# Designing a minibinder against acyl-CoA thioester hydrolase

Our target is acyl-CoA thioester hydrolase.

Target sequence: MKNIDSSFRVRYAETDQMGVVHHANYPVYLESARITWLDNLGISYKKLEQDGVMLPVYDLQLTYVKPAFFDDIITVKVSLREAPGVKIIFDYKLYNQHDELLTKAATTLIFVDAKTRKPIRCPKPIFDIIMG

Starting binder: DPIEEAAEEALAFIRARAGDDFELEPRDEDGGRVITVTFHRPSPSEFVFRGARRVIVRVRRARDEDGEPAVEATIDIESDELPFPFRLTFYNN

Backbone model:
């Protein structure tokens, strides 16, 4: 199981009048962390596109535990839930600079043939990289 | 009212990501709220709302993934850009 973390500082534009991060930003944080996870394995969305594969999000679940504030440093811990098949499922935990859990999340993505728009199993080259 | 607060939060989320060029059809359902959001034109949003025409917000009392009481807000998105509907689920304890 590969655990690849990413961190970022909360920007003022991401917060409300009280300095609290708007919930609408969390899906963006998850996407960025997932892209980083894949990039570290050599799997970019550009490479997926070149191979005729789309990886759309099918489901996203967020559970808010504690708010994040302006100027916090948030670490997103990304892990793979299980070996990919037609679906690939990522689990996320977001922590602040004090190691306090802020948010738990999960995304389910589906491998899709770009031409037919039909679900497919994770292509073997990608499967081997993820599981390697 | 936690139901109304969660519904307003879900609508704020939609406005932030997809804009506000839509109509709302709210209704109460079994102590919760259902809001149908119909966009006048496909949303130009980059994120999960790209190409969305209709979004259904459902807010109810529920239990989160750990079994704790929570208010659940789900946002079901129908989009011409996706091969299947997309769902967002938020739990507020």
């Amino acid at each position: 199981m590969k655990n690849i973390d990413s961190s970022f500082r909360v920007r003022y534009a991401e917060t409300d009048q009280m300095g609290v991060v708007h919930h609408a930003n969390y899906p963006v944080y998850l996407e960025s962390a997932r892209i980083t996870w894949l990039d570290n394995l050599g799997i970019s969305y550009k490479k997926l596109e070149q191979d005729g594969v789309m990886l759309p999000v099918y489901d996203l679940q967020l559970t808010y535990v504690k708010p994040a504030f302006f100027d916090d440093i948030i670490t997103v811990k990304v892990s793979l839930r299980e070996a990919p098949g037609v679906k690939i499922i990522f689990d996320y935990k977001l922590y602040n600079q004090h190691d306090e859990l802020l948010t738990k999340a999960a995304t389910t993505l589906i491998f899709v043939d770009a031409k037919t728009r039909k679900p497919i199993r994770c292509p073997k080259p990608i499967f081997d990289i993820i599981m390697g | 009212d936690p139901i109304e607060e969660a519904a307003e939060e879900a609508l704020a989320f939609i406005r932030a990501r997809a804009g506000d060029d839509f109509e709302l059809e709210p209704r109460d359902e079994d102590g919760g709220r259902v809001i149908t959001v119909t966009f006048h034109r496909p949303s130009p949003s980059e994120f999960v709302f790209r190409g969305a025409r209709r979004v259904i917000v459902r807010v109810r009392r529920a239990r989160d993934e750990d079994g704790e009481p929570a208010v659940e807000a789900t946002i079901d998105i129908e989009s011409d850009e996706l091969p299947f509907p997309f769902r967002l689920t938020f739990y507020n304890n």

Every structure and outcome here is computed, not measured at the bench.

## The first helix and the final strand

We begin with E9M, in the binder's first helix, and the predicted outcome for engagement of the target is an improvement. Glu9 hydrogen-bonds to the target's His23 and rests against it. Met9 keeps that packing, makes a backbone hydrogen bond to His23 and reaches Tyr64 as well, so its flexible, nonpolar chain may suit these rings. This variant becomes the incumbent, the design to beat.

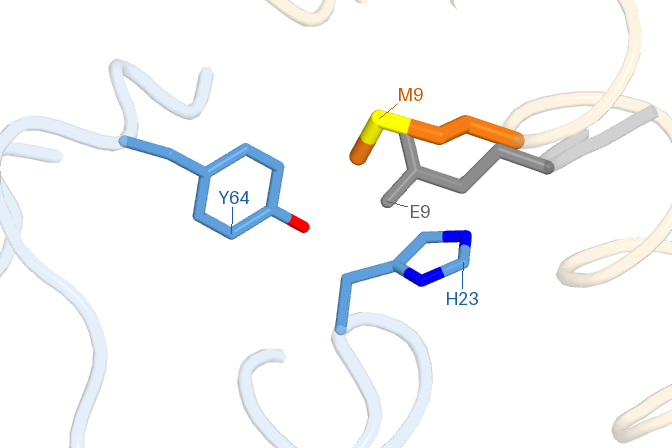
E9M beside the target's His23 and Tyr64, with the old side chain gray, the new one orange and target residues blue. Throughout, dashed lines are the polar contacts of just the one model drawn; the text goes by what most predictions agree on, which may be fewer bonds.

Given E81Q and F86T, the next variant is expected to surpass the incumbent by a wide margin. In the binder's final strand, Phe86 lies across target residues Val57 through Leu60, whereas the smaller Thr86 touches Val57 and hydrogen-bonds to its backbone. Gln81, in the preceding loop, loses a backbone hydrogen bond to the target's Arg117. The binder's Phe47, Val48 and Leu82 gain contacts, while Met9 loses Tyr64 and its hydrogen bond. Perhaps threonine lets the binder settle closer, though neither substitution is tested alone. Both carry forward.

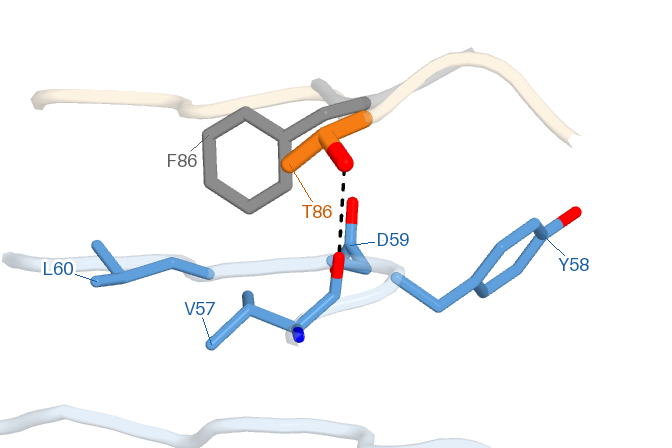
F86T beside the target's Val57, Tyr58, Asp59 and Leu60.

Combining D66Y, F84Q and F90L produces far looser predicted binding. The model cannot place this variant reliably, so we can only consider what is given up: Asp66's salt bridge to the target's Lys104, Phe84's fit against Pro56, Tyr58, Ile110 and Val112, and Phe90's ring against Pro27, Leu62 and Tyr64. Any of these could matter. We keep the incumbent.

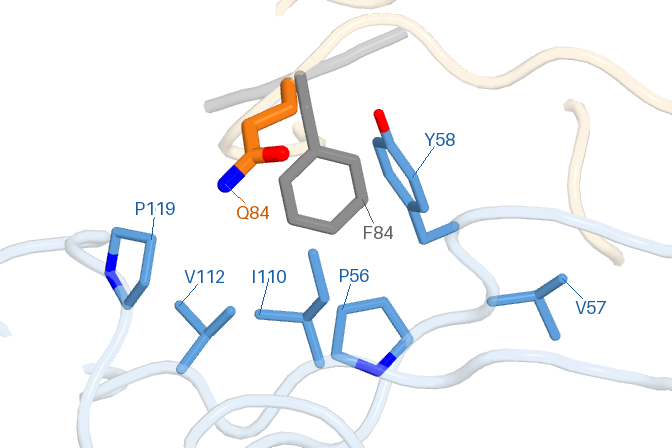
F84Q, laid onto the earlier design's pose, near the target's Pro56, Tyr58, Ile110 and Val112.

With M9K, the binder may well hold the target much as before. Lysine's long stem leans on the target's His23 just as methionine does, suggesting that this spot tolerates a charge. Met9 stays for now.

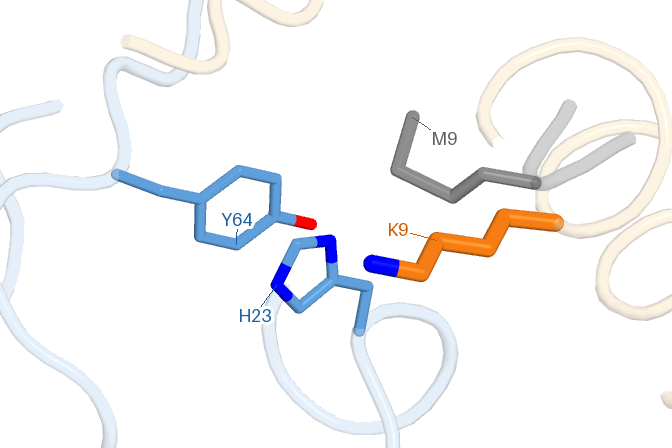
M9K near the target's His23 and Tyr64.

Next come M9S, T89H and Y91M, and the computed verdict is destabilizing for binding. Little Ser9 hardly reaches the target's His23. His89 and Met91 preserve the backbone pairing between binder and target strands, but position 91 leaves the target's Gln61. The binder's Glu65 and Asp66 also lose their bonds to Gln61 and Lys104. We cannot apportion the blame, and the incumbent stands.

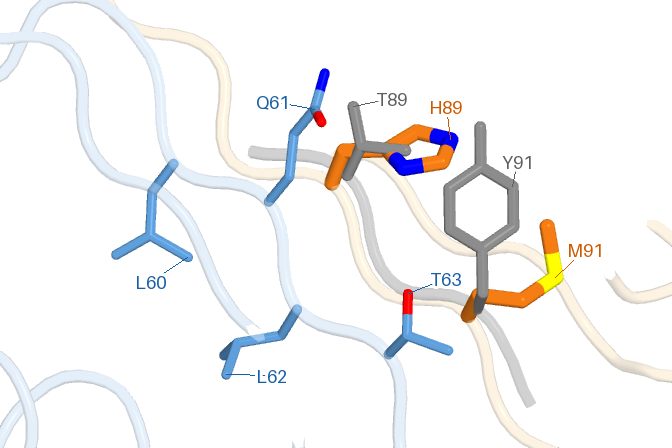
Y91M and T89H along the target's Leu60, Gln61, Leu62 and Thr63.

For M9E, E46K and Q81E together, the predicted outcome is an improvement. Restored Glu9 hydrogen-bonds to the target's His23, and restored Glu81 regains its backbone bond to Arg117. Loop position 46 makes no lasting target contact with either charge. The binder's Phe47, Thr86 and Phe90 pick up Val28, Tyr58 and Leu60, respectively. Methionine beat glutamate earlier, so either the preference at position 9 depends on context or the other substitutions compensate. This is our new incumbent.

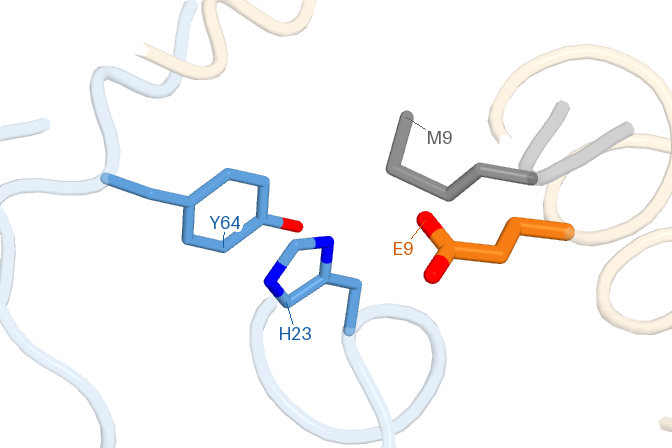
M9E near the target's His23 and Tyr64.

## The loops and their neighbors

Given K46E, V55L and F84Y, we expect the variant to fall short of the incumbent. Binder positions 46 and 55 stay clear of the target. Tyr84 retains the target's Tyr58 and Ile110 and adds Pro119, but lets go of Pro56 and Val112. A hydroxyl may fit this nonpolar patch poorly, although the other substitutions could act indirectly. None is kept.

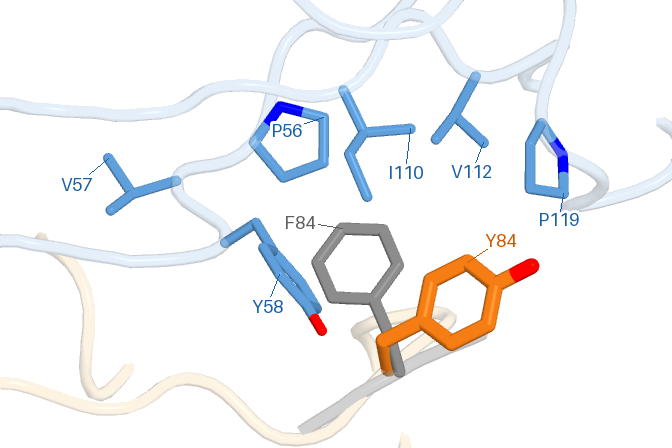
F84Y among the target's Pro56, Tyr58, Ile110, Val112 and Pro119.

E9N with F47N yields roughly equivalent predicted binding. Asn9 still hydrogen-bonds to the target's His23, while Asn47 abandons the surface that Phe47 covers on Pro27, Val28 and Glu31. That ring therefore looks dispensable, at least alongside Asn9. The incumbent remains.

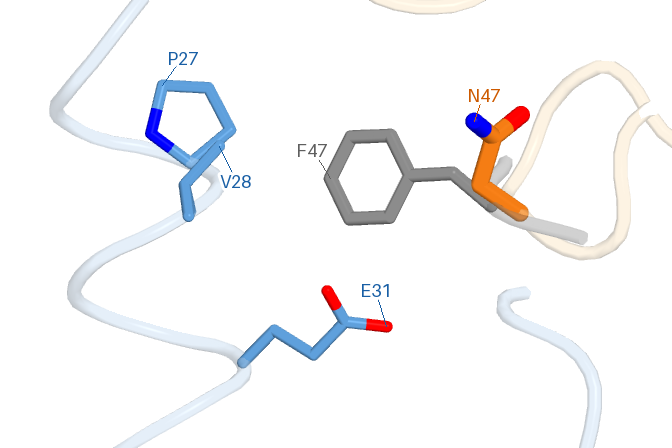
F47N near the target's Pro27, Val28 and Glu31.

With R17K, F84L and R87K, the binder is predicted to grip the target far less avidly. In the first helix, Arg17 rests on the target's Val28, which Lys17 only grazes. Lys87 maintains the backbone pairing. Leu84 keeps only Tyr58 from phenylalanine's patch, which suggests that being nonpolar is not enough here, though the substitution is not isolated. We discard all three.

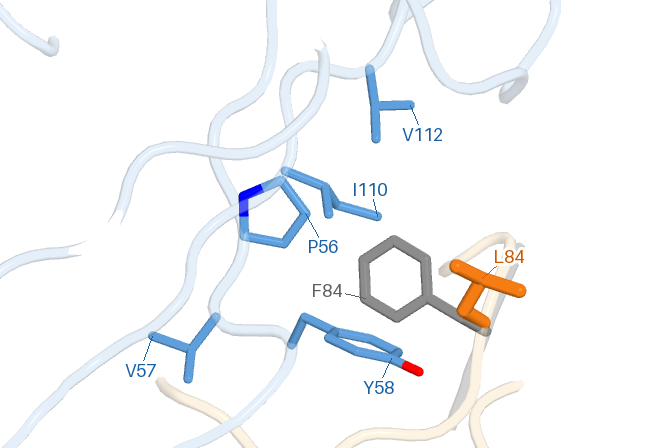
F84L near the target's Pro56, Tyr58, Ile110 and Val112.

Now take R50P, E81G and Y91V, where the computed verdict is weaker binding. Pro50 gives up arginine's contact with the target's Met54, Gly81 keeps the backbone bond to Arg117, and Val91 stays paired but no longer reaches Gln61. Proline and glycine might also disturb the shapes of their loops. The incumbent holds.

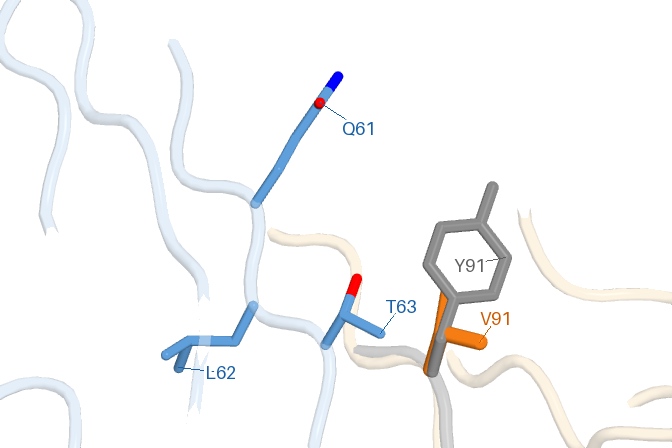
Y91V beside the target's Gln61, Leu62 and Thr63.

The predicted outcome of E9V, F47W and E81P is a large loss. Trp47 trades packing on the target's Val28 and Glu31 for a hydrogen bond to Glu31. Val9 cannot offer His23 a side-chain hydrogen bond, and Pro81 loses the backbone bond to Arg117. Packing thins at the binder's Pro83, Thr86 and Phe90 too, perhaps because a bulkier ring or a stiffer loop shifts the fit. We leave these behind.

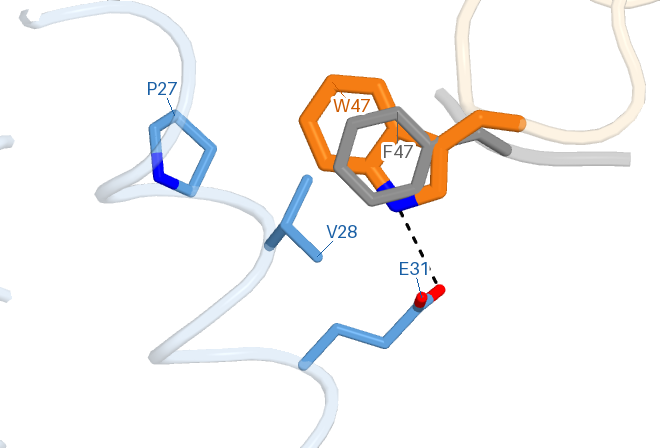
F47W against the target's Pro27, Val28 and Glu31.

## The paired strand and the loops beside it

Given R87Q alone, the variant is expected to trail the incumbent. Both residues form backbone hydrogen bonds with the target's Tyr58 and Leu60, and the only contact lost is between the binder's Phe47 and Val28. The contacts do not really explain this result, although a positive charge near the target's Asp59 might help. Arg87 stays.

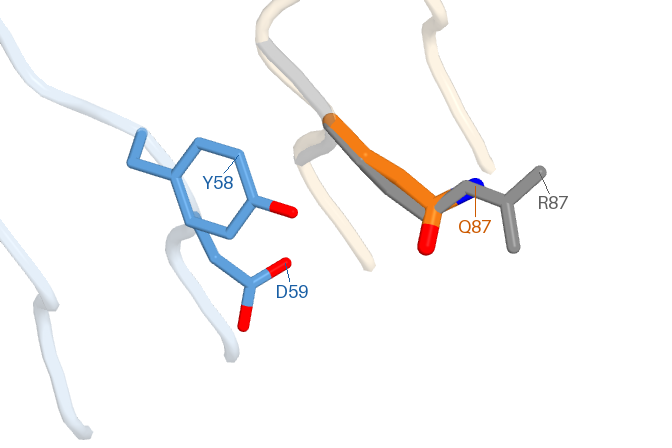
R87Q beside the target's Tyr58 and Asp59.

Y91I produces about the same predicted binding as the incumbent. Isoleucine, well suited to strands, preserves the backbone bonds to the target's Leu62 and Tyr64 and the packing on Thr63. Its Gln61 contact disappears, as do the bonds from the binder's Glu65 and Asp66. Those same losses are thus unlikely to explain, by themselves, the earlier setbacks involving Met91 and Val91. We retain Tyr91.

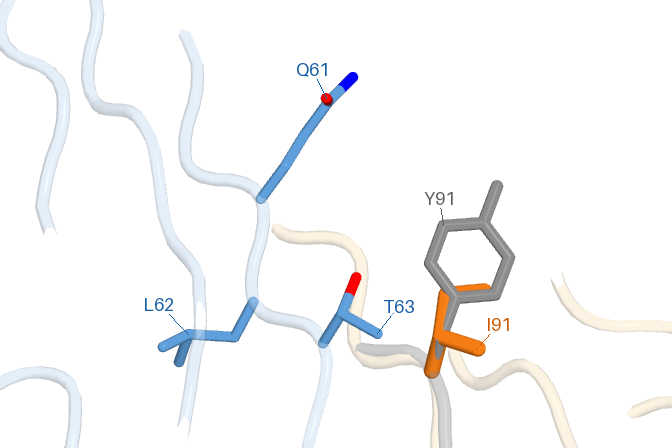
Y91I beside the target's Gln61, Leu62 and Thr63.

With P85L, the modelled binder holds the target far less avidly. Pro85 merely brushes the target's Tyr58, whereas Leu85 meets Phe8, outside the usual site, and the binder's Phe84 loses Val112. Proline's rigidity probably shapes the loop that presents Phe84. It stays.

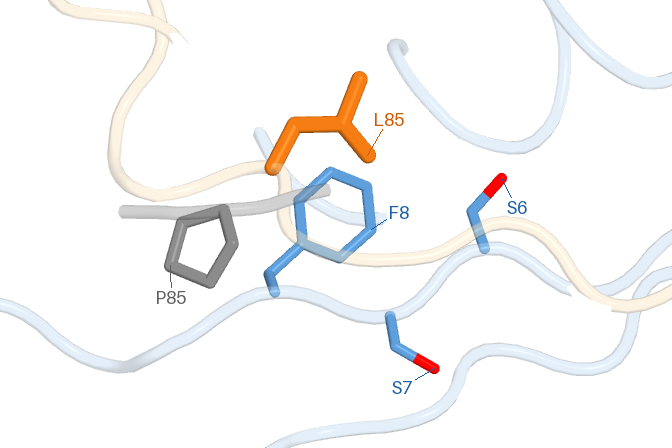
P85L, with the old binder laid onto the new pose, near the target's Ser6, Ser7 and Phe8.

We turn to T86Y, and the computed verdict is strongly destabilizing. No dependable pose emerges. Thr86 nestles against the target's Val57 and Tyr58 while bonding to Val57's backbone, and a large ring plausibly crowds that arrangement. This agrees with the earlier gain when Phe86 was replaced. Threonine remains.

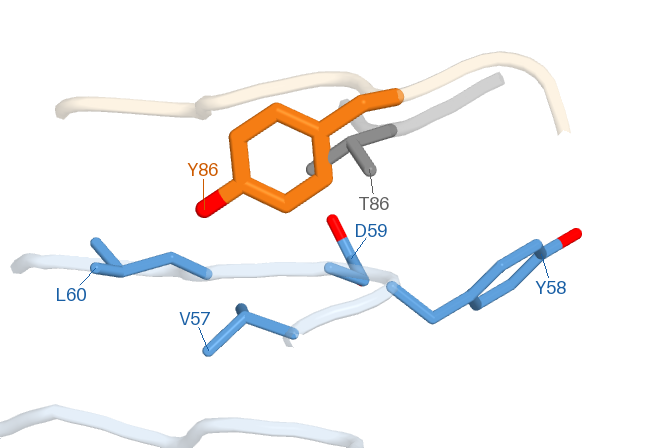
T86Y near the target's Val57, Tyr58, Asp59 and Leu60.

For V48I with L82W, the predicted outcome is essentially no change. Ile48 touches the target's Val57 as valine does. Trp82 extends leucine's contact with Pro56 to Met54, Val112 and Arg117, but the binder's Pro83 loses Val112 and Pro119, and its Arg50 approaches the like-charged Arg117. Gains and costs may cancel, and the incumbent stands.

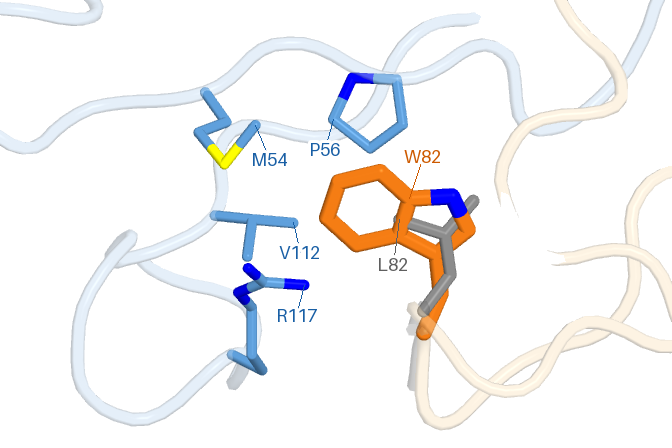
L82W among the target's Met54, Pro56, Val112 and Arg117.

## What this target wants

The best design overall comes from the M9E, E46K and Q81E variant. It differs from the start only by E46K and F86T, and is predicted to bind far better.

Final binder: DPIEEAAEEALAFIRARAGDDFELEPRDEDGGRVITVTFHRPSPSKFVFRGARRVIVRVRRARDEDGEPAVEATIDIESDELPFPTRLTFYNN

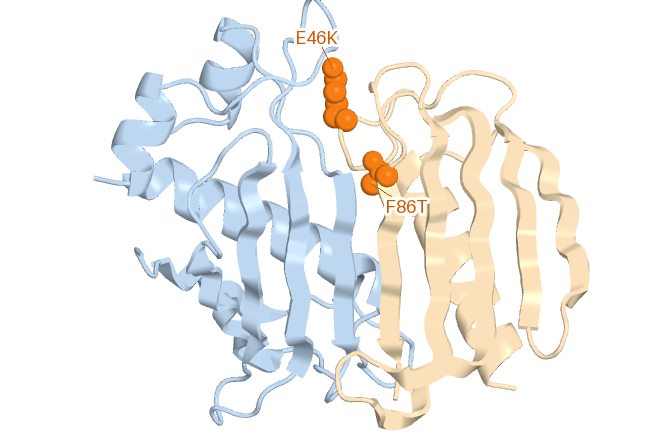
The final complex, with the target pale blue, the binder pale orange and side chains that differ from the start as orange spheres.

The predictions favor a binder strand, residues 87 to 91, paired backbone to backbone with the target's Tyr58 through Tyr64, with nonpolar Leu88 and Phe90 resting alongside. Just before it, they favor small, hydrogen-bonding Thr86, rigid Pro85, and Phe84 on the patch formed by the target's Pro56, Tyr58, Ile110 and Val112. Every variant replacing Phe84 fares worse, though always with other substitutions present. Arginine is preferred to glutamine at position 87.

Binder positions 9 and 91 appear more forgiving, accepting several side chains against His23 and either tyrosine or isoleucine against Thr63. The predictions argue against an aromatic ring at 86 or leucine at 85, and show no benefit from enlarging 48 and 82 together.